Designing a minibinder against a helix-turn-helix type 11 domain from Clostridia

The target is a helix-turn-helix type 11 domain-containing protein from Clostridia, with this sequence: MNDELVKYKLTGTLKTTIAGKLIYGLLCELADSDGKIQVPIKKISYTLNIGENTVRRNSHRLEEKGYIDIRKIYHDDGGRAPNIYIIK
The starting binder, a 94-residue minibinder, is: SAELSDEDFMFFHLMGLAVKAAALADPGWAAGFDMEKVARRGRERMREMAELAKRNPKFRRLKEFSDRLQALMASGSATLEELVQMILDYLRQQ

Modelled complex:
């Protein structure tokens, strides 16, 4: 287990909604060693049993507060690809 | 490492179980994730939780709940939606 990574992901200090905490926890569990995870909003919504709009709003709030960065990714044809989330 | 909010431990443990449940319900969901890492972290947390449960009623309750969830997953007796709702209800009551 990488205790250093756990240290940087303490959810008890997050000042956000329960949905925001759930999203953050899920992203931390799935993130790679660089703190990055590419995952569709639909997979987050499915796992946590919350609406896609709730995921969007609370992910945005997490980014505004500096807990994550969100990288929007597009295909060559301009269509959306899953976001990359970066744990800060 | 001295992190350690009991609430943070409980939270990450239950999120690990939700990820495990999602992967069981839909293996395609798990494509692209490092599920061996998730499983390894889960085993480590289970060992720690079992030790804490010997002397801390909060962790004893968490262990009992965790064991129930895992039995339901193994038997196929609950849907992913039901398992995740159980986790959310548990978290809201803490």
């Amino acid at each position: 287990m990488n205790d250093e990574l756990v240290k940087y992901k303490l959810t008890g200090t997050l000042k956000t909604t329960i949905a925001g905490k759930l999203i953050y926890g899920l992203l931390c569990e799935l993130a790679d060693s660089d703190g990055k995870i590419q995952v569709p909003i639909k997979k987050i919504s499915y796992t946590l049993n919350i609406g896609e709009n709730t995921v969007r709003r609370n992910s945005h709030r997490l980014e505004e507060k500096g807990y994550i960065d969100i990288r929007k990714i597009y295909h060559d044809d301009g269509g959306r690809a899953p976001n990359i989330y970066i744990i800060k | 490492s001295a992190e350690l909010s009991d609430e943070d431990f409980m939270f990450f443990h239950l999120m690990g179980l939700a990820v495990k449940a999602a992967a069981l319900a839909d293996p395609g969901w798990a494509a692209g994730f490092d599920m061996e890492k998730v499983a390894r972290r889960g085993r480590e947390r289970m060992r720690e939780m079992a030790e804490l449960a010997k002397r801390n009623p909060k962790f004893r309750r968490l262990k009992e709940f965790s064991d129930r969830l895992q039995a339901l997953m193994a038997s196929g007796s609950a849907t992913l939606e039901e398992l995740v709702q159980m986790i959310l209800d548990y978290l809201r009551q803490q």
Everything below is computed rather than measured: the structures are predicted, and each verdict rests on a structure prediction model's score for the interface, not on an assay.

The first mutant carries D8E and K37E, on helices 1 and 2 of the binder. D8E/K37E is predicted to be detrimental to binding the target, relative to the starting design, which stays the current lead. Asp8 hydrogen-bonds to the target's Thr11 and to the backbone of Thr11 and Gly12; Glu8 only packs against the target's Lys9 and Leu10. Lys37 hydrogen-bonds to the backbone of the target's Ala31, and Glu37 has no steady contact. The lost hydrogen bonds probably matter, though the pair doesn't show which substitution costs more.

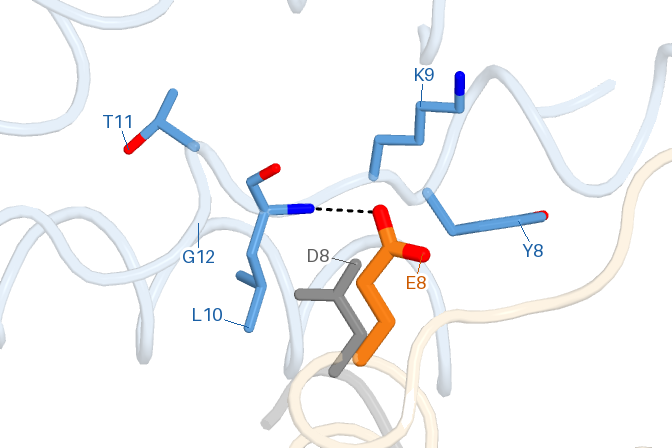
Close-up of D8E with target residues Tyr8, Lys9, Leu10, Thr11 and Gly12; the old side chain is gray, the new one orange and the target blue. Dashes in these pictures mark polar contacts in a single prediction; the text goes by what most predictions agree on, which may be fewer bonds.

The next mutant combines D8Y with E81D on helix 4. Re: D8Y/E81D on this binder, the model expects it to bind the target more loosely, so the lead is unchanged. Tyr8 keeps a hydrogen bond to the backbone of the target's Gly12 and still packs on Leu10, but the bonds to Thr11 are gone. Residue 81 grazes the target's Asn49 before and after. A likely reason is that the larger tyrosine cannot replace aspartate's hydrogen bonding here.

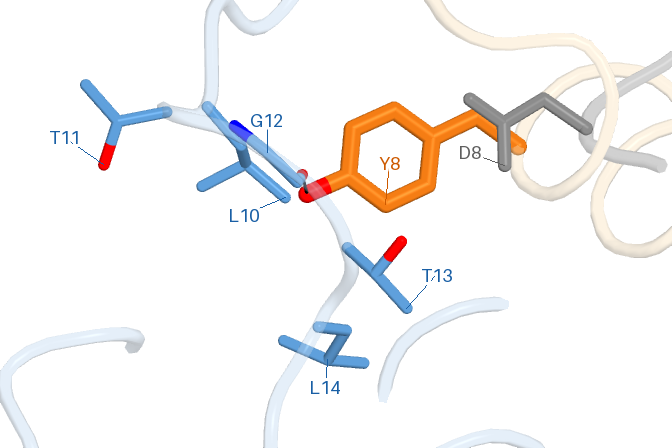
Close-up of D8Y beside target residues Leu10, Thr11, Gly12, Thr13 and Leu14.

F33K changes a loop residue of the binder. As a result of F33K, predicted affinity toward the target is lost, and by a wide margin; Phe33 is retained. Phe33 packs on the target's Leu30, Ile37 and Val39 and along Lys43. With lysine there, the model no longer places the residue confidently. The inference is simple: a charged side chain suits this greasy patch poorly, and it brings a second positive charge close to Lys43.

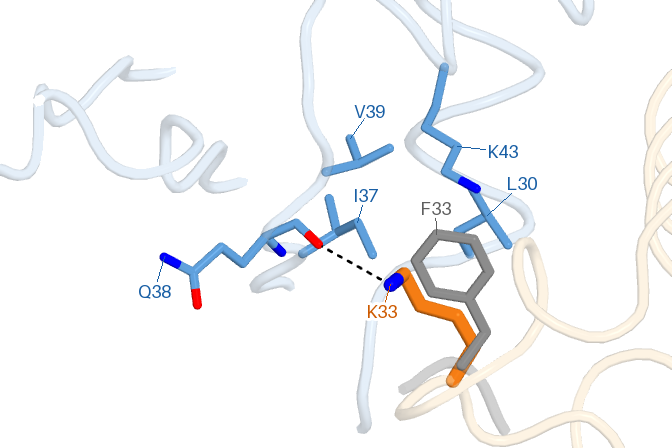
Close-up of F33K with target residues Leu30, Ile37, Gln38, Val39 and Lys43.

F11Q and K37E come together in the following mutant, on helices 1 and 2. One would expect the F11Q/K37E variant, compared with the current lead, to bind the target more weakly, and neither substitution is kept. Phe11 packs on the target's Thr11, Lys21, Leu22 and Gly25, whereas Gln11 only brushes Thr11 and Lys21. Glu37 loses the hydrogen bond to the target's Ala31 backbone and sits near the target's Glu4, a like charge. Binder Arg41 gains a salt bridge with the target's Glu29, yet the prediction still falls. Lost hydrophobic packing and charge repulsion may both contribute.

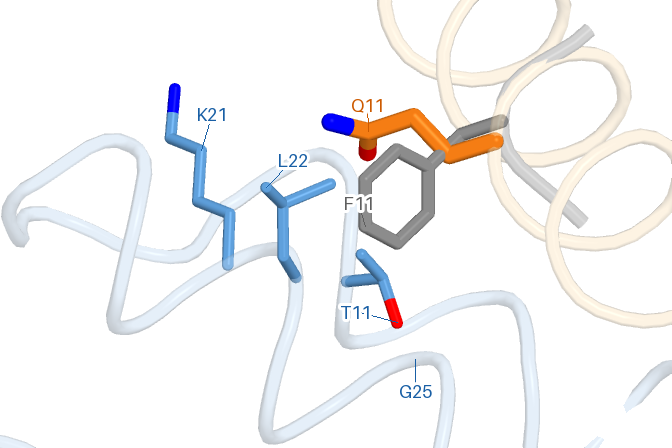
Close-up of F11Q with target residues Thr11, Lys21, Leu22 and Gly25.

Two helix 2 substitutions follow, V38G and E44D. In the V38G/E44D variant, predicted recognition of the target is much poorer, and the lead stands. Val38 packs on the target's Glu29, while Glu44 has no steady contact to lose. Neither new residue is placed with confidence. Glycine removes the side chain at 38 and tends to loosen helices, which may be the larger problem, but the pair does not separate the two effects.

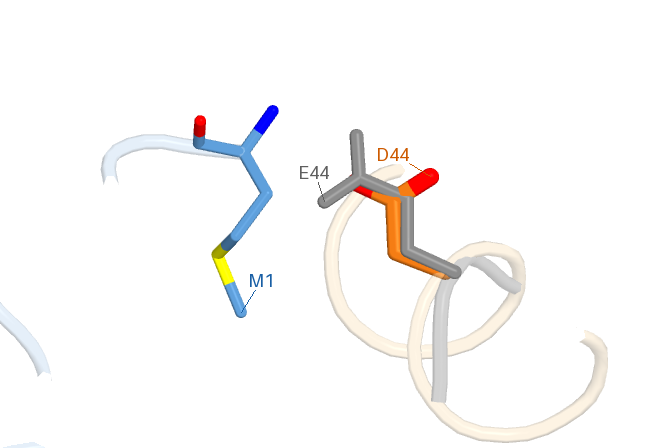
Close-up of E44D, laid onto the earlier design's pose, with target residue Met1.

The R45K/V84L mutant alters helix 2 and helix 4. It is binding to the target that is assessed for this variant, and it is predicted to bind less strongly than the current lead, which is kept. The direct contacts barely change: Lys45 keeps the salt bridge with the target's Glu29, and Leu84 still packs on the target's Leu48. Nearby, binder Val38 lets go of Glu29 and binder Asp26 now packs on the target's Tyr46. These contacts don't really explain the drop.

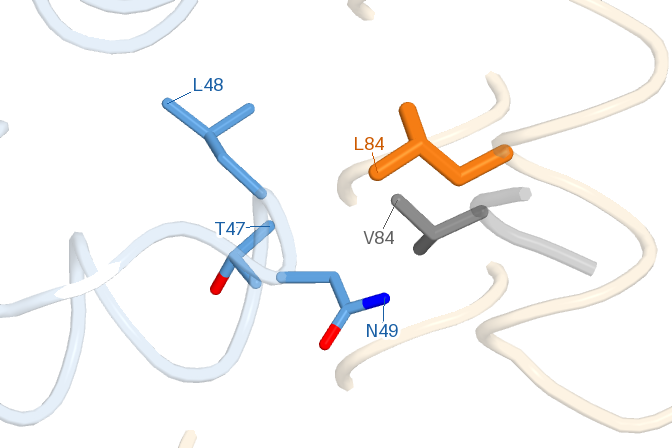
Close-up of V84L with target residues Thr47, Leu48 and Asn49.

M15F is a single substitution in the middle of helix 1. M15F is predicted to be strongly detrimental to binding the target, relative to the current lead, so Met15 stays. Methionine packs on the target's Leu22 and Gly25; phenylalanine is not confidently placed at all. Both are hydrophobic, so greasiness is not the issue. Perhaps the rigid ring fits less well than methionine's flexible chain.

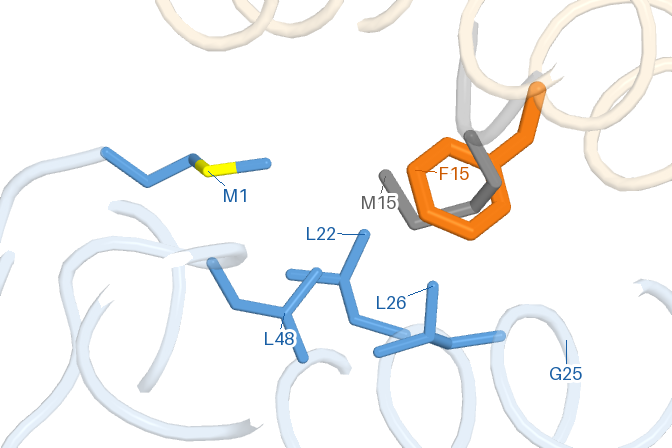
Close-up of M15F with target residues Met1, Leu22, Gly25, Leu26 and Leu48.

The next mutant pairs F11K on helix 1 with E44L on helix 2. Re: F11K/E44L on this binder, the model expects far looser binding to the target, and the lead does not move. Phe11's packing on the target's Thr11, Lys21, Leu22 and Gly25 gives way to a lysine without a confident position, and Leu44 is equally uncertain. Lysine beside the target's Lys21 sets two positive charges close together, a plausible cause, although E44L may share the blame.

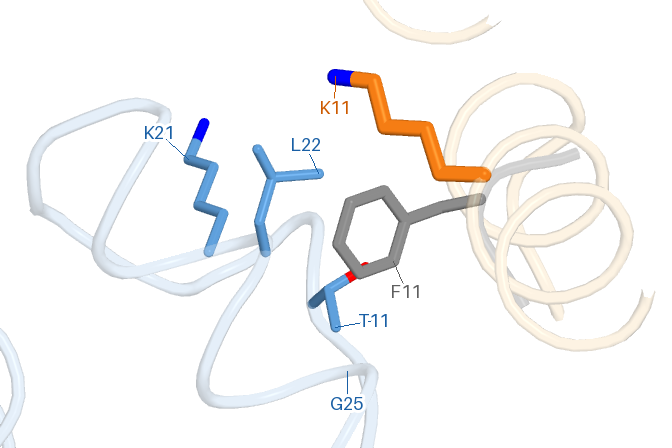
Close-up of F11K, laid onto the earlier design's pose, with target residues Thr11, Lys21, Leu22 and Gly25.

F11Y returns to the same position, joined by E44A. As a result of F11Y/E44A, predicted affinity toward the target is neither gained nor lost, and the lead remains as it was. Tyr11 packs on the target's Lys21 and Leu22 but gives up Thr11 and Gly25. Binder Glu7 gains a salt bridge with the target's Lys21, and binder Leu91 now packs on Leu22. Residue 44 has no steady contact either way. Tyrosine keeps an aromatic ring here, which may be why the prediction holds.

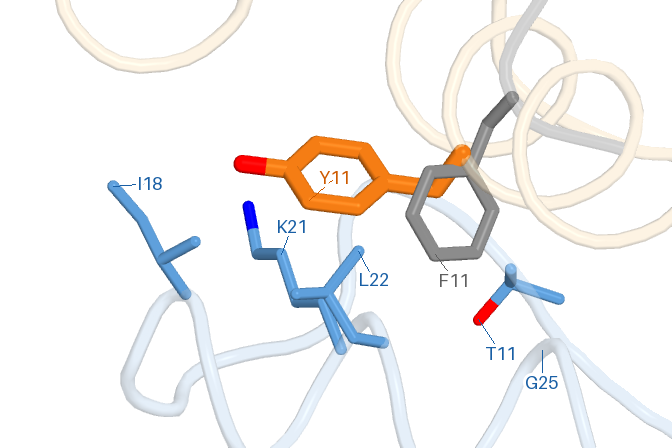
Close-up of F11Y with target residues Thr11, Ile18, Lys21, Leu22 and Gly25.

F33L tries a smaller hydrophobic residue in the binder's loop. One would expect the F33L variant, compared with the current lead, to bind the target more weakly, and Phe33 is kept. Leucine only grazes the target's Leu30, Ile37 and Lys43, where phenylalanine packs firmly. Val19 and Val38 of the binder also lose their packing on the target's Glu29. Leucine is greasy enough but probably too small to fill the space.

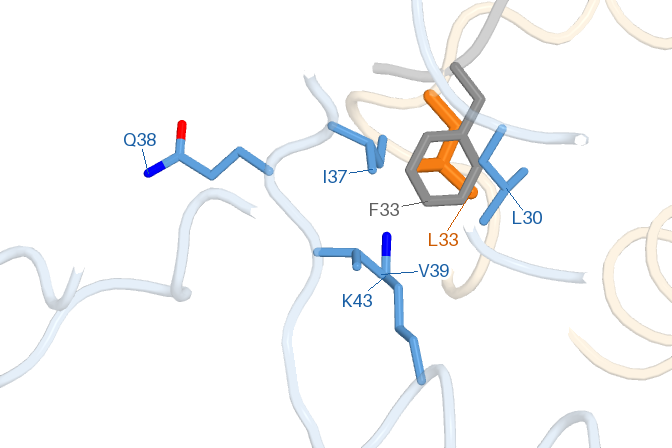
Close-up of F33L with target residues Leu30, Ile37, Gln38, Val39 and Lys43.

F12R swaps an aromatic residue on helix 1 for a charged one. In the F12R variant, predicted recognition of the target is intact, about level with the lead, which is not replaced. Phe12 packs on the target's Cys28; Arg12 packs on the target's Tyr8 instead. Some packing by binder Phe11 and Val19 disappears, while the backbone of binder Ala31 gains a hydrogen bond to the target's Lys43. Arginine's long chain seems able to find a substitute partner.

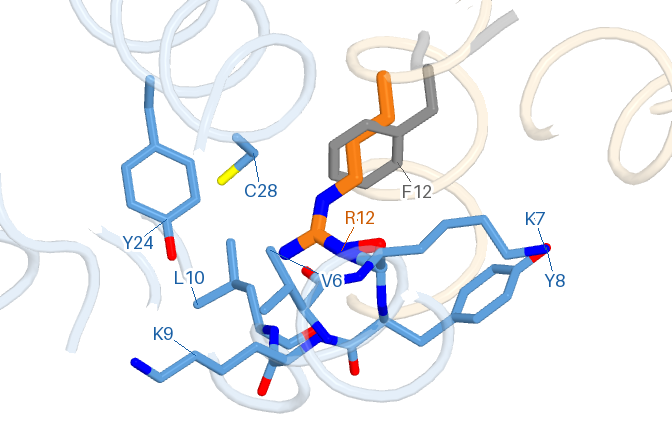
Close-up of F12R with target residues Val6, Lys7, Tyr8, Lys9, Leu10, Tyr24 and Cys28.

V19P on helix 1 and A31E in the loop form the next mutant. Binding to the target is what is assessed for V19P/A31E, and the variant is predicted to bind much less strongly than the current lead, which carries on. Val19 packs on the target's Glu29 and Leu30, and Ala31 lightly touches the target's Lys43. Neither replacement is confidently placed. Proline commonly disrupts a helix, so V19P is the likelier culprit, though not a proven one.

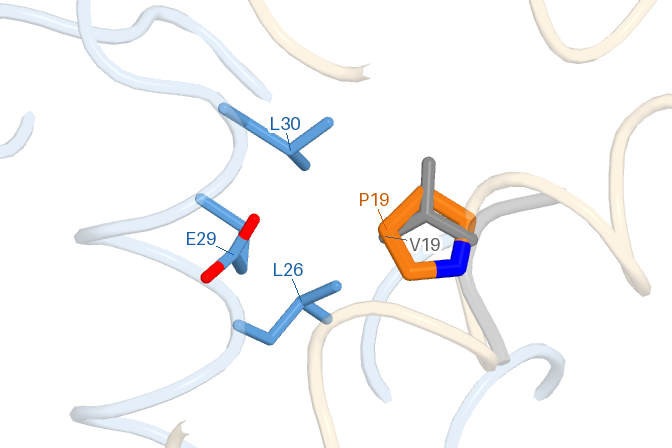
Close-up of V19P with target residues Leu26, Glu29 and Leu30.

V38Y and R41V both fall on helix 2. V38Y/R41V is predicted to be severely detrimental to binding the target, relative to the current lead, and is not adopted. Val38 packs on the target's Glu29, and Arg41 hydrogen-bonds to the backbone of the target's Cys28. Neither new side chain is confidently positioned. Valine cannot supply arginine's side-chain hydrogen bond, and tyrosine may be too bulky at 38; the two effects remain entangled.

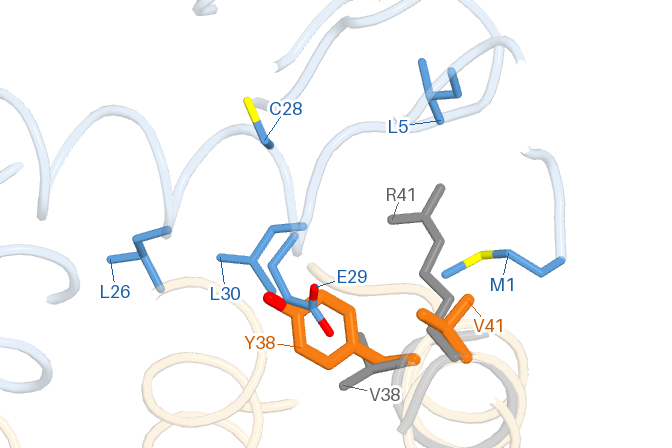
Close-up of V38Y and R41V, laid onto the earlier design's pose, with target residues Met1, Leu5, Leu26, Cys28, Glu29 and Leu30.

L80R is a single substitution on helix 4. Re: L80R on this binder, the model expects it to bind the target much more tightly, and it becomes the current lead. Leu80 simply packs on the target's Tyr46. Arg80 keeps that packing and adds hydrogen bonds to Tyr46's side chain and backbone. Arginine plausibly suits this spot because it can lie against an aromatic ring while also satisfying polar groups.

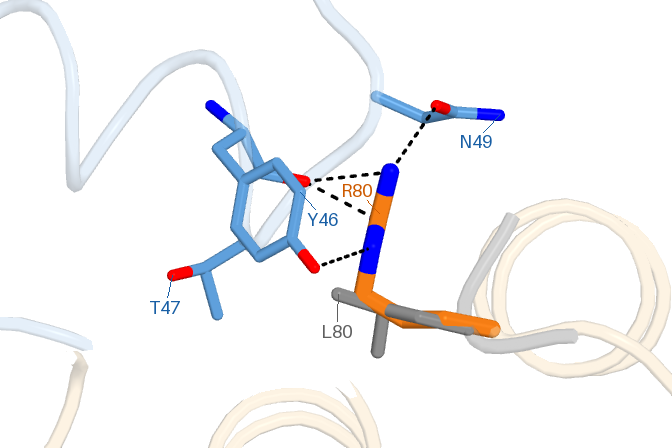
Close-up of L80R with target residues Tyr46, Thr47 and Asn49.

On top of Arg80, the next mutant adds R45Y on helix 2 and L88I on helix 4. As a result of R45Y/L88I, predicted affinity toward the target is lost, and the L80R design remains the lead. Arg45 forms a salt bridge with the target's Glu29; Tyr45 merely skims Glu29 and Leu5. Ile88 packs on the target's Leu22 just as Leu88 does. Losing the charge pairing is the likelier reason, though the two substitutions are not tested apart.

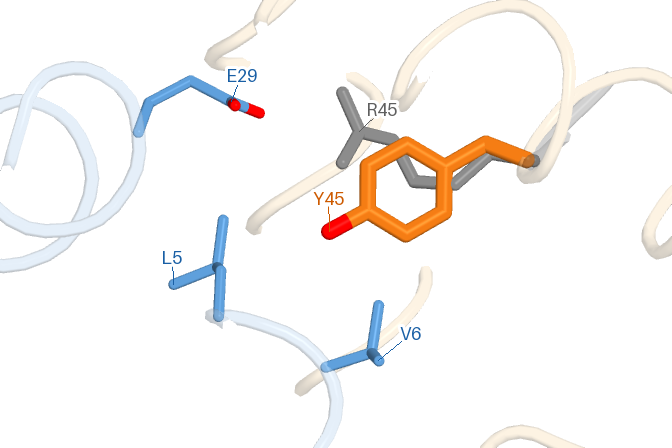
Close-up of R45Y with target residues Leu5, Val6 and Glu29.

F12L and G16Y sit one turn apart on helix 1. One would expect the F12L/G16Y variant, compared with the current lead, to bind the target more tightly, and both substitutions are carried forward. Leu12 packs on the target's Leu5 rather than Cys28, Tyr16 touches Glu29 as lightly as glycine does, and binder Met15 gains packing on the target's Leu48. Some contacts vanish, including Lys37's hydrogen bond to the target's Ala31 backbone. Glycine is a poor helix former, so G16Y may steady the helix, but neither substitution can claim the gain alone.

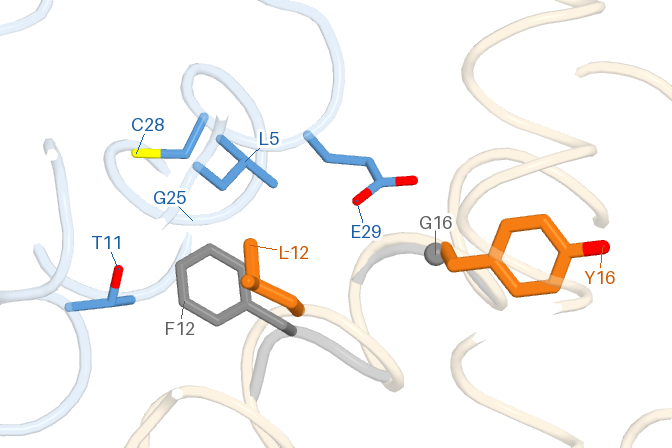
Close-up of F12L and G16Y with target residues Leu5, Thr11, Gly25, Cys28 and Glu29.

L91K lies near the end of helix 4. In the L91K variant, predicted recognition of the target is intact, and the lead keeps Leu91. Leucine barely reaches the target's Leu22, and lysine makes no steady contact. Binder Phe11 regains packing on Leu22 and Gly25, while Met15 loses Leu22 and gains Glu29. With so little contact at stake, a small effect is unsurprising.

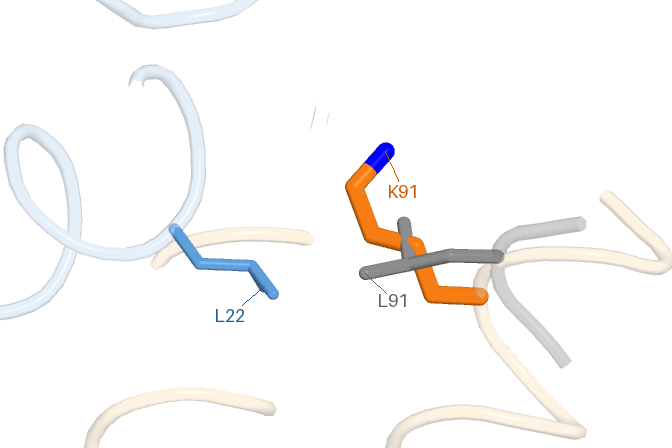
Close-up of L91K with target residue Leu22.

F11Y appears again, now with R41E on helix 2. Binding to the target is assessed for F11Y/R41E, and the variant is predicted to bind more strongly than the current lead, so it takes over. Tyr11 packs on the target's Lys21 and Leu22, where Phe11 packs on Thr11 and Lys21. Arg41 gives up its packing on the target's Asn2 and Leu5 and its hydrogen bond to the Glu29 backbone; Glu41 has no steady contact. Elsewhere, binder Glu7 forms a salt bridge with the target's Lys21, and Lys37 recovers its bond to the Ala31 backbone. Those polar gains may outweigh the losses, but credit belongs to the pair.

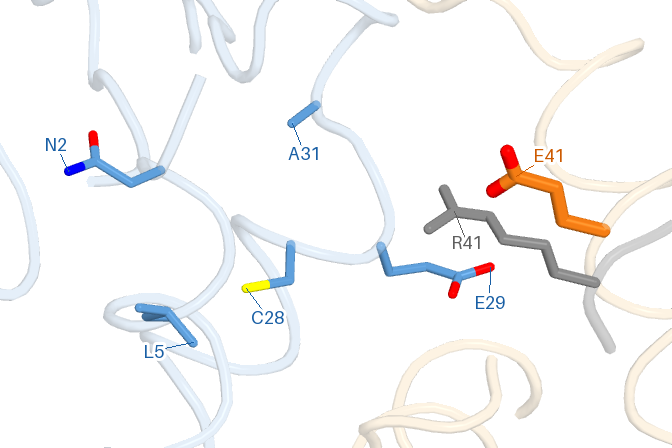
Close-up of R41E with target residues Asn2, Leu5, Cys28, Glu29 and Ala31.

D8T revisits the start of helix 1. D8T is predicted to be neutral for binding the target, relative to the current lead, and Asp8 stays. In this lead Asp8 only grazes the target's Tyr8 and Thr11, and Thr8 only grazes Gly12, while binder Glu7 gains a hydrogen bond to the target's Thr13. Little is lost because the aspartate no longer makes the firm hydrogen bonds it has in the starting design.

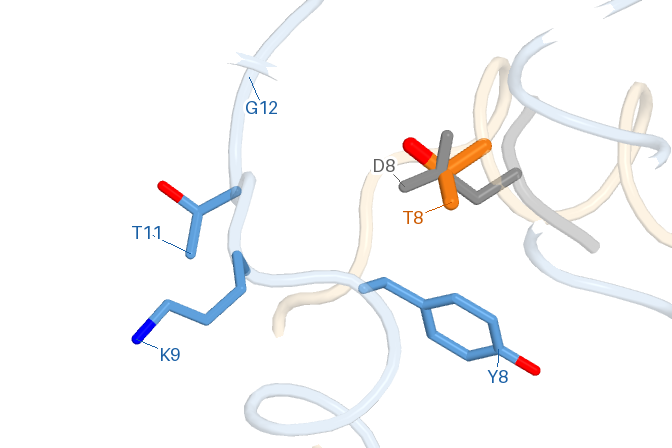
Close-up of D8T with target residues Tyr8, Lys9, Thr11 and Gly12.

The overall best is therefore the F11Y/R41E mutant, which differs from the start by F11Y, F12L, G16Y, R41E and L80R and is predicted to bind far better than it. Its sequence is: SAELSDEDFMYLHLMYLAVKAAALADPGWAAGFDMEKVAREGRERMREMAELAKRNPKFRRLKEFSDRLQALMASGSATREELVQMILDYLRQQ

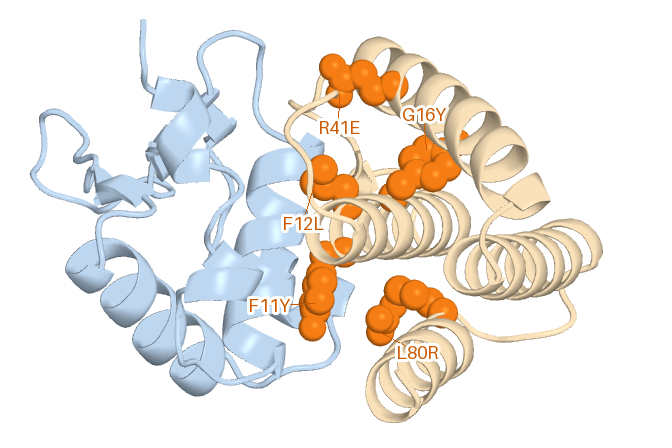
The whole final complex, with the target pale blue, the binder pale orange and the side chains that differ from the start shown as orange spheres.

What does this target want from a binder? The predictions favor a hydrophobic core with polar contacts around it. Met15 packs among the target's Leu22, Gly25, Leu26 and Leu48, and phenylalanine fails there. Phe33 fills the patch formed by Leu30, Ile37, Val39 and Lys43; leucine falls short and lysine does far worse. Trp29, never varied, packs on Leu30, Lys43, Tyr46 and Thr47. Val19 and Val84 add smaller hydrophobic contacts, on Leu30 and on Leu48 and Asn49.

Around that core, the clearest single lesson is arginine at 80, which both packs on and hydrogen-bonds to the target's Tyr46. Position 11, over Lys21 and Leu22, favors an aromatic residue: tyrosine holds level or better in its two pairings, while glutamine and lysine appear only in losing pairs. Position 12 is more tolerant, since arginine is neutral and leucine belongs to a winning pair. A positive charge at 45 suits the target's Glu29, although lysine, tested with V84L, does not match arginine. Lysine at 37 can reach the Ala31 backbone, and both mutants with glutamate there fare worse, each alongside another substitution.

The predictions advise against lysine near the target's Lys21 or Lys43, and urge caution with proline in helix 1 and with glycine or tyrosine at 38, where the evidence comes from pairs. Position 41 depends on its company: valine appears in a poor pair, glutamate in a good one. Position 8 matters most while its aspartate is making firm hydrogen bonds, and position 91 tolerates change.